# Side-chain replacements in a nanobody designed against a ribosomal subunit interface protein

Target, a ribosomal subunit interface protein from the Bacteroidota/Chlorobiota group (possibly a single domain): MTILFNTDKNITVSEKFDASLTTLITNELTRFTDHITRLEVHISDENGSKEGPNDKRCMIEARLEGLQPIAVTGQGDSTEHAVKGAVAKLKAALDTVVGKLKSH

Starting binder, a 117-residue nanobody (VHH): QVQLQESGGGLVQPGGSLRLSCAASGSELSSYVVGWYRQAPGKQREPVAISLGIRFIEYAEPVKGRFTISRDNAQNKVYLQMNSLKPEDTAVYYCWLWNINPRSESWGQGTQVTVSS

This is the structural model for those sequences.
Amino acid sequence: MTILFNTDKNITVSEKFDASLTTLITNELTRFTDHITRLEVHISDENGSKEGPNDKRCMIEARLEGLQPIAVTGQGDSTEHAVKGAVAKLKAALDTVVGKLKSH
Amino acid sequence: QVQLQESGGGLVQPGGSLRLSCAASGSELSSYVVGWYRQAPGKQREPVAISLGIRFIEYAEPVKGRFTISRDNAQNKVYLQMNSLKPEDTAVYYCWLWNINPRSESWGQGTQVTVSS
Repeated sequence: MTILFNTDKNITVSEKFDASLTTLITNELTRFTDHITRLEVHISDENGSKEGPNDKRCMIEARLEGLQPIAVTGQGDSTEHAVKGAVAKLKAALDTVVGKLKSH
Repeated sequence: QVQLQESGGGLVQPGGSLRLSCAASGSELSSYVVGWYRQAPGKQREPVAISLGIRFIEYAEPVKGRFTISRDNAQNKVYLQMNSLKPEDTAVYYCWLWNINPRSESWGQGTQVTVSS
């Protein structure tokens, strides 16, 4: 699974921060990492100059072999929270597919 | 607007094999999660196998090791190879497409599989 980060110029990203986000994403998607070929992670500052909740936005585009890309969004008061929110939505969508087989 | 047509069903003895085929038209398979469901007389329709893309595949427990789902996005076809068939596998088998976002389902008309000595 290849992860590519793309951020607004107002958001500073370091090598340590990228490694931390990569670890978070990989841990949350453990079951699917062998099947996802590429994640494109786009992080933006929704509010710019304003204070408020949910001022960071994350959009993740997931590519699985043989399927059109899946896109999800998350928001949070920090880059980490926005990424975690988007990852949780992606995981939930994929888990819904698997859950169809385990209905008893 | 997607149309699904199953084929390959029939009568087979226990221990036998069948290969089901599902031809899709009106849309590309790459837009969908694909799968097979079955419904025995008087029972609820139940999932058999689901494919999320080419490599993410899950099977219902009663069919693990005996059935194999595959897809060919270029030919717009889904397959179910059924081996070591048992009388309990007797059902109408439905091809199924599901879109994750927006959520939608499409079903074929079904093909009968009868496993009887």

The site on the target comprised helical residues (R31, F32, A92–L94, T96–V98, K100 and L101), strand residues (L64 and I70–V72) and loop residues (H35 and E65–Q68). Numbering ran sequentially along each chain, without an antibody scheme. Every structure and binding effect described here was predicted by computation, not measured. Each variant was compared with the parent, meaning the best design up to that point. The first parent, the starting nanobody, could not be placed on the target with confidence.

## S31D/G53Y

Computed binding went down with S31D in CDR1 and G53Y in CDR2. The pair added a negative charge to one loop and put a large ring in place of a flexible glycine in the other. Neither design had a reliable pose, so contacts could not explain the decline, and the parent was kept.

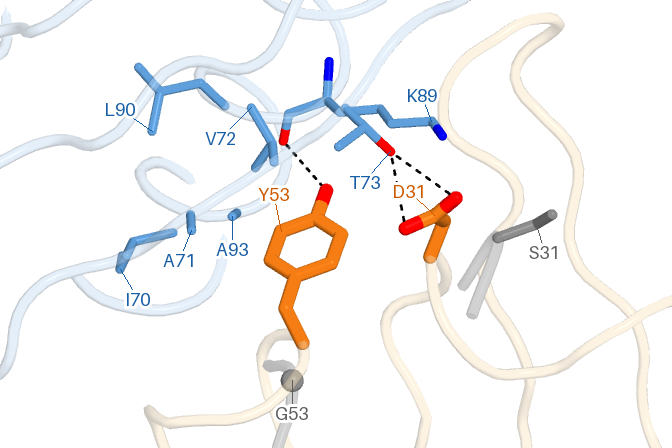
S31D/G53Y near target I70, A71, V72 and A93, with the old binder laid onto the new pose, old side chains in gray, new ones in orange and target residues in blue. Here and below, any dashes link polar atoms that lie close in one sampled model; the text counts only contacts that most of the models share.

## L52V/I54R

The CDR2 replacements L52V/I54R were expected to reduce affinity. One shortened an aliphatic side chain, and the other exchanged one for a charged arginine. Loss of nonpolar surface may have mattered, but the binding mode remained unresolved, and neither replacement was retained.

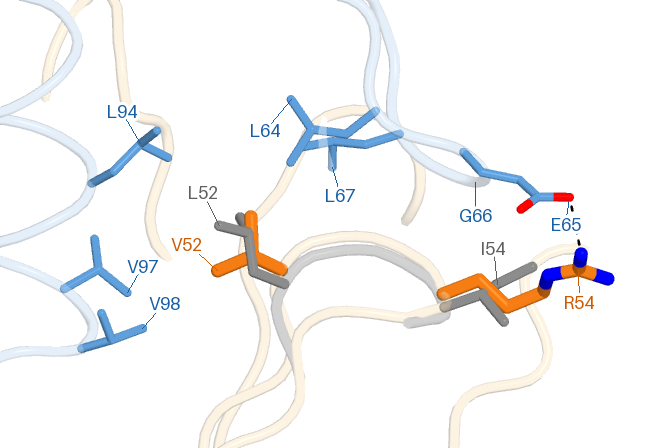
L52V/I54R with target L64, E65, G66, L94 and V97.

## W98Y

W98Y, in CDR3, was predicted to be helpful. The nanobody now took up a credible pose, with Y98 lying against target V97 and K100. A tyrosine ring can cover a valine and the hydrocarbon stem of a lysine while leaving its hydroxyl in water, and it perhaps fitted this helix better than the bulkier indole. This variant became the parent.

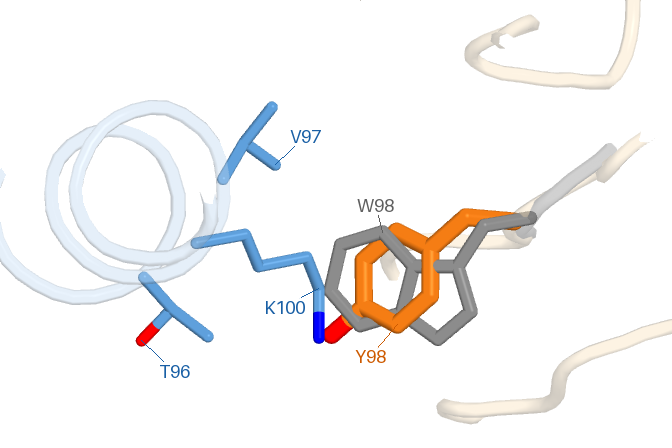
W98Y beside target T96, V97 and K100.

## Y32F/F56Q

Combining Y32F in CDR1 with F56Q in CDR2 was expected to hurt considerably. In the parent, binder Y32 only grazed target L67, whereas F56 nestled among target F32, H35, L64 and V98. The variant had no dependable pose and was dropped. Putting a polar amide in that largely nonpolar patch seemed the likelier cause, although the pair did not separate the effects.

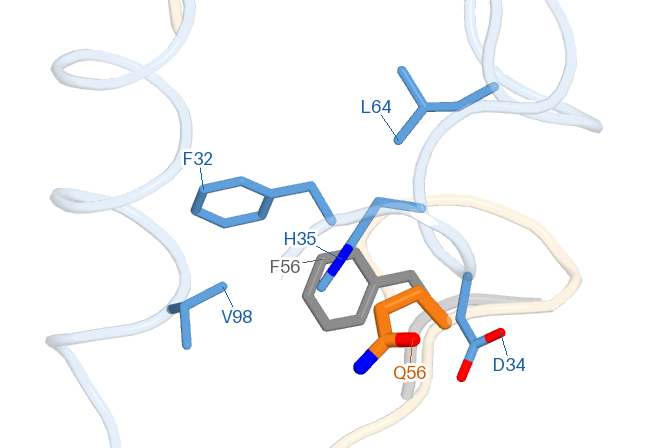
F56Q with target F32, H35, L64 and V98.

## I50L/Y98L

With I50L in CDR2 and Y98L in CDR3, computed binding fell. Binder I50 had rested on target L101, and Y98 on target V97 and K100, but the leucines could not be located reliably. Since both positions stayed hydrophobic, shape may have mattered at one or both. The parent was unchanged.

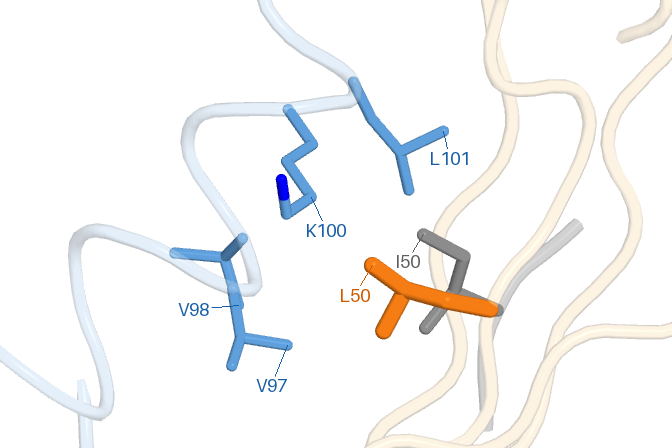
I50L near target V97, V98, K100 and L101.

## E58L/Y59L

The adjacent CDR2 replacements E58L/Y59L were expected to enhance affinity. Binder E58 had lain against target L101; L58 kept that contact and also reached target V98, which F56 no longer covered. Binder position 59 only brushed target L101 before and after. The gain plausibly came from replacing a carboxylate beside nonpolar helix residues, though E58L was not tested alone. Both replacements were carried forward with W98Y.

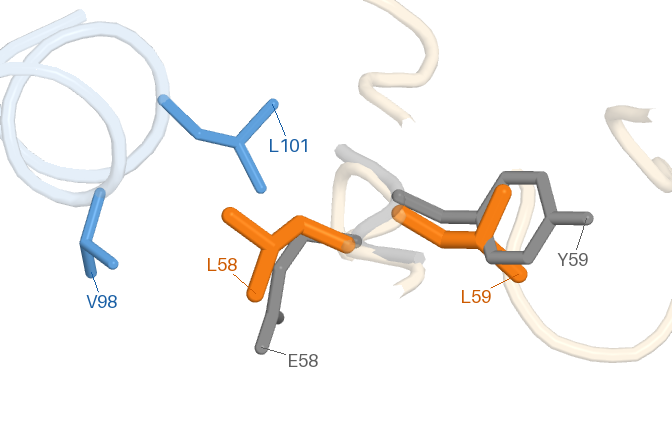
E58L/Y59L alongside target V98 and L101.

## Y98R/R103H

The CDR3 pair Y98R/R103H was predicted to be very harmful. It removed the ring that covered target V97 and K100, along with the arginine that leaned on target T96 and hydrogen-bonded to it. No trustworthy pose remained. An arginine at binder position 98 may have been repelled by target K100, but the blame could not be apportioned. The variant was discarded.

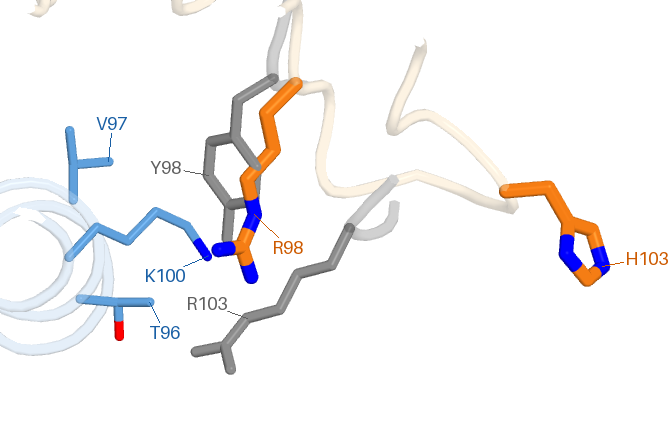
Y98R/R103H with target T96, V97 and K100, the variant laid onto the parent's pose.

## E28L/F56T

Computed binding dropped sharply with E28L in CDR1 and F56T in CDR2. Binder E28 had made only glancing contact with target Q68, and L28 found no consistent partner. T56 touched target H35 and formed a hydrogen bond with it, but lacked the contact that F56 had with target F32. The new bond apparently did not make up for lost aromatic packing, and the parent stood.

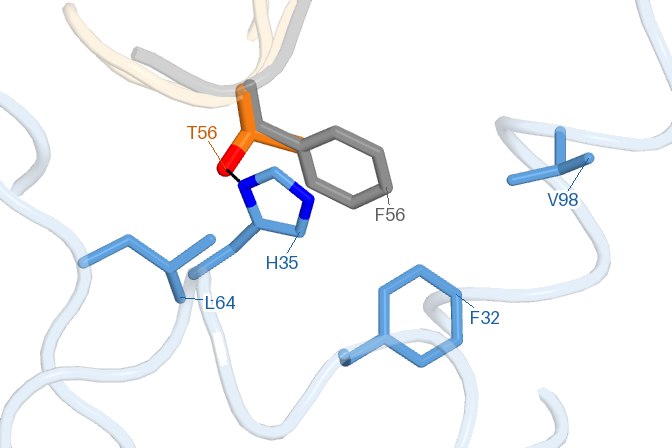
F56T among target F32, H35, L64 and V98.

## I50R

On its own, I50R in CDR2 was expected to reduce affinity greatly. The isoleucine had met target L101, whereas the arginine variant could not be positioned with confidence and was rejected. A long, charged side chain was probably a poor partner for that leucine, particularly with the positive target K100 next to it.

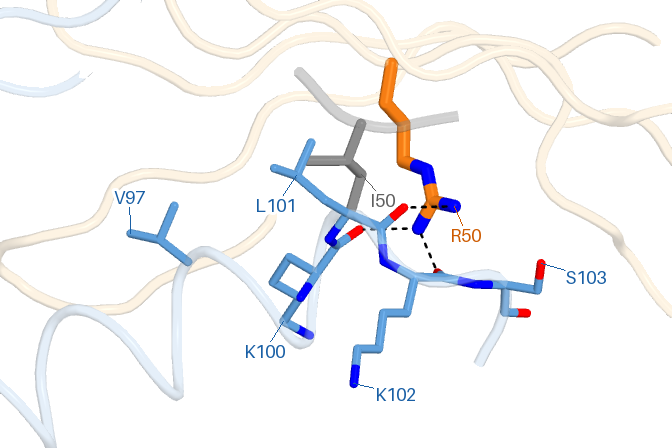
I50R with target V97, K100, L101 and K102.

## F56Q

F56Q, this time alone, was predicted to be strongly harmful. The parent's ring lay against target F32 and H35, and with glutamine the binding mode became uncertain. This replacement was therefore enough to cause a large loss, which supported its suspected role in Y32F/F56Q and suggested that the patch needed a broad nonpolar partner. F56 stayed.

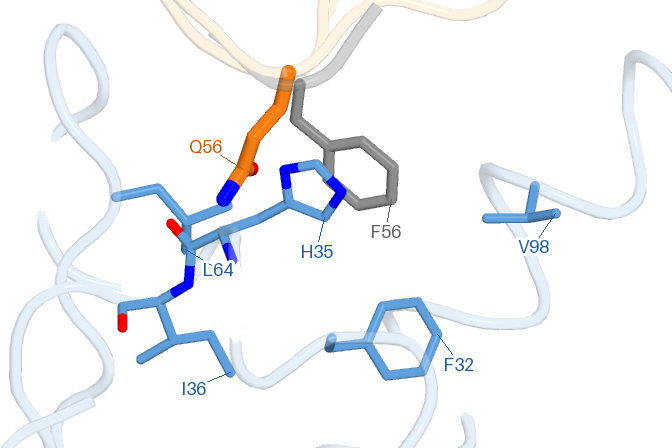
F56Q near target F32, H35, L64 and V98, the variant superimposed on the parent's pose.

## G53S/I100L

Computed binding went up with G53S in CDR2 and I100L in CDR3. G53 had merely skimmed target E65, G66 and L67, whereas S53 settled against target L64. Binder L100 kept the isoleucine's contact with target I70 but exchanged target V97 for A93 and L94.

Elsewhere, binder L52 gained target F32 and L64, binder I50 gained target K100, and binder R71 lost a hydrogen bond to the backbone of target G66. Better packing across the helices and strands may have outweighed that loss, though neither replacement could be credited separately. Both entered the parent.

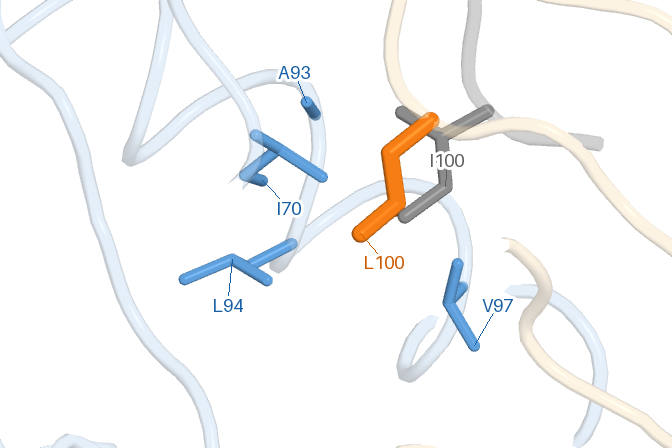
I100L with target I70, A93, L94 and V97.

## F56T/L100Y

F56T in CDR2, joined by L100Y in CDR3, was expected to hurt badly. Binder F56 had engaged target F32 and H35, and L100 had fitted against target I70, A93 and L94. The variant lacked a convincing pose and was set aside. Tyrosine may have been too bulky for the leucine's place, but losing the F56 ring could have explained the result by itself.

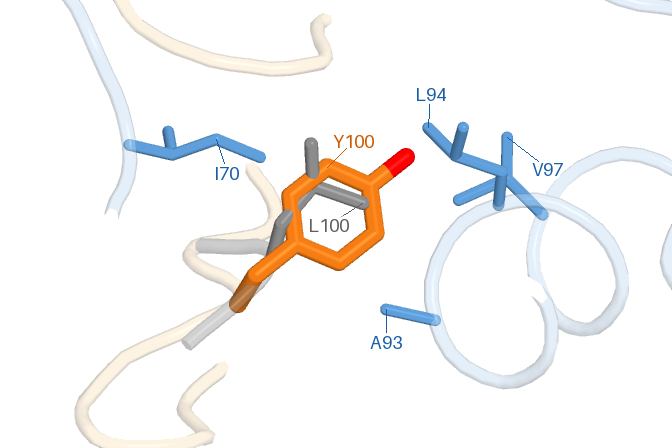
L100Y beside target I70, A93, L94 and V97, the variant laid onto the parent's pose.

## L52I/R103G

L52I in CDR2 and R103G in CDR3 were together predicted to be harmless, with no clear gain. L52 had contacted target F32, L64, L94 and V97, of which I52 retained only V97. G103 gave up the hydrogen bond to target T96, and binder I50 shifted from target K100 to V97. The contacts did not explain why these losses cost so little. The parent was retained.

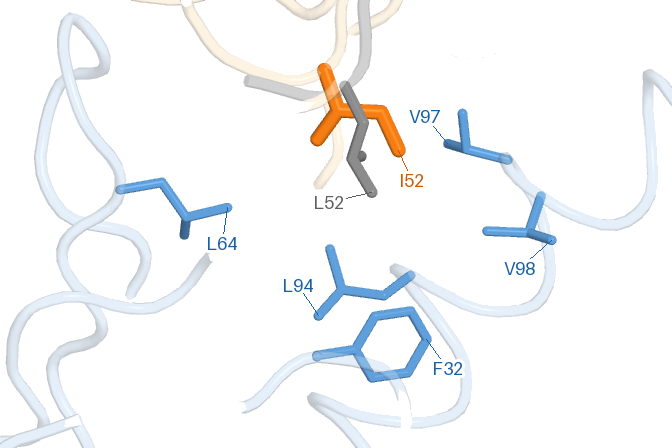
L52I with target F32, L64, L94 and V97.

## S30P/F56L

Affinity was expected to decrease with S30P in CDR1 and F56L in CDR2. P30 preserved the backbone-to-backbone hydrogen bond with target Q68 and touched target L67, but lost the serine's additional bond to Q68. L56 still met target F32 and H35, though leucine cannot offer the flat face of a ring. Either change could have been responsible, and neither was adopted.

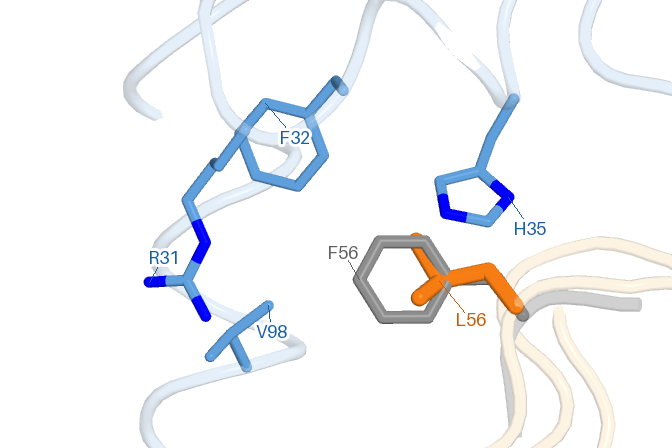
F56L near target R31, F32, H35 and V98.

## L58Y

The single CDR2 replacement L58Y sent computed binding steeply down. Leucine had sat against target V98 and L101, while tyrosine left the complex without a reliable arrangement. Its longer, rigid side chain may not have fitted against this part of the helix. L58 was kept.

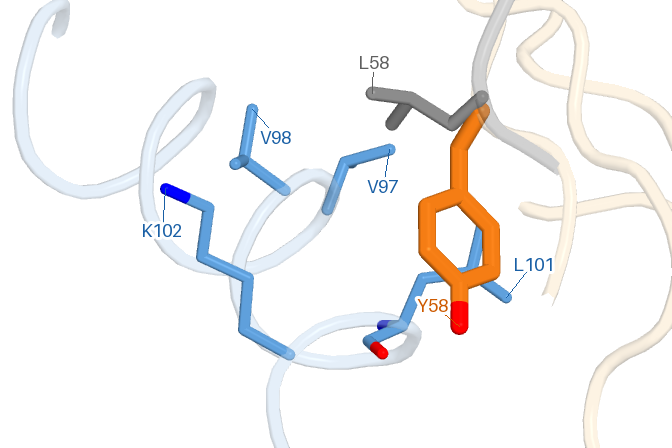
L58Y with target V97, V98, L101 and K102, the variant overlaid on the parent's pose.

## S53L/N101F

S53L in CDR2 with N101F in CDR3 was predicted to be highly harmful. S53 had touched target L64, and binder N101 had hydrogen-bonded to the backbone of target A71. The variant could not be placed confidently and was not pursued. Leucine may have crowded the target surface around L64, and a phenylalanine side chain cannot replace an amide's hydrogen bond, so either could have contributed.

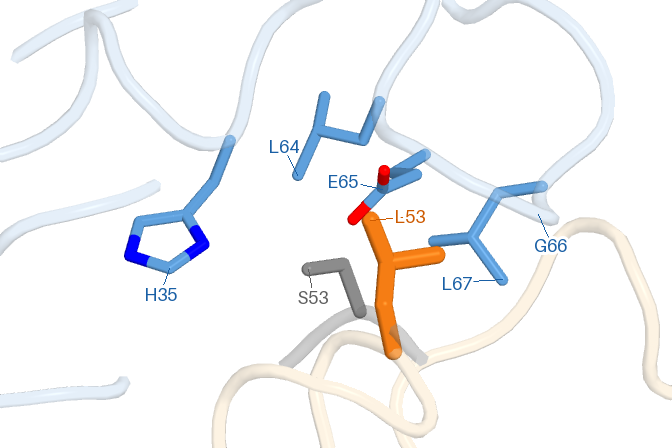
S53L near target L64, E65, G66 and L67, the variant laid onto the parent's pose.

## S30N/R103G

Computed binding was essentially unchanged by S30N in CDR1 and R103G in CDR3. N30 maintained the backbone pairing with target Q68 and rested against that residue in place of the serine's additional hydrogen bond. G103 again lost the bond to target T96 without evident net cost, suggesting that this bond contributed little. The variant did not displace the parent.

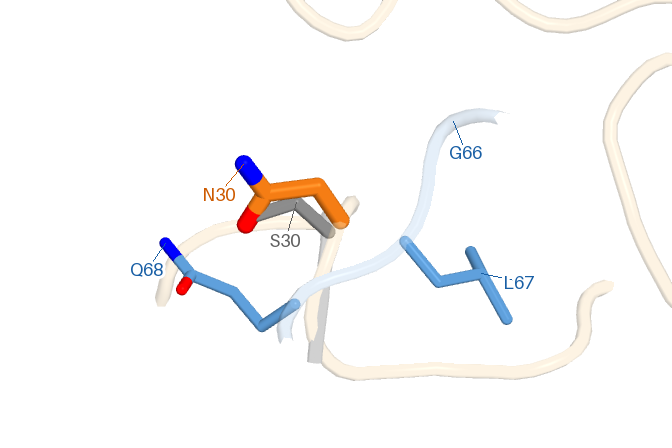
S30N beside target G66, L67 and Q68.

## The final design

The best design overall carried G53S/E58L/Y59L/W98Y/I100L. It was predicted to bind far better than the starting nanobody, and its interface was modelled with moderate confidence.

Final sequence: QVQLQESGGGLVQPGGSLRLSCAASGSELSSYVVGWYRQAPGKQREPVAISLSIRFILLAEPVKGRFTISRDNAQNKVYLQMNSLKPEDTAVYYCWLYNLNPRSESWGQGTQVTVSS

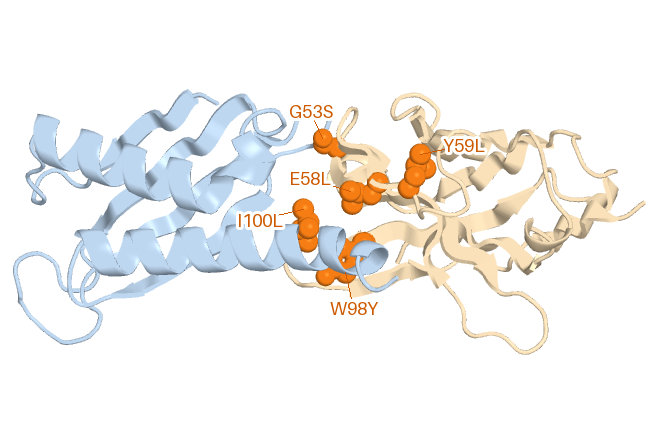
The whole final complex, with the target in pale blue, the binder in pale orange and side chains that differ from the start as orange spheres.

## What the predictions favored

The predictions favored closely fitted hydrophobic side chains along the target helix bearing V97, V98 and L101. Binder I50 and L58 covered target L101, helped by framework P47, while Y98 lay on target V97 and K100. Single replacements supported isoleucine over arginine at binder position 50, leucine over tyrosine at 58, and tyrosine over tryptophan at 98. Binder L52 and L100 bridged helix and strand, although L52I was tolerated alongside R103G. Against target F32 and H35, phenylalanine was preferred at binder position 56: every variant that replaced it lowered computed binding.

Polar contacts complemented this packing. Binder S30 and I54 paired their backbones with those of target Q68 and E65, respectively, and binder N101 bonded to the backbone of target A71. Salt bridges joined binder R55 to target E65 and binder E105 to target K100, though neither was probed. Binder R103 appeared dispensable.

The models argued most clearly against a positive charge at binder position 50, a polar side chain at 56 and a bulky ring at 58. On the weaker evidence of paired replacements, they also favored keeping a small serine at 53, leucine at 100 and a hydrogen-bonding side chain at 101, and avoiding arginine or leucine at 98.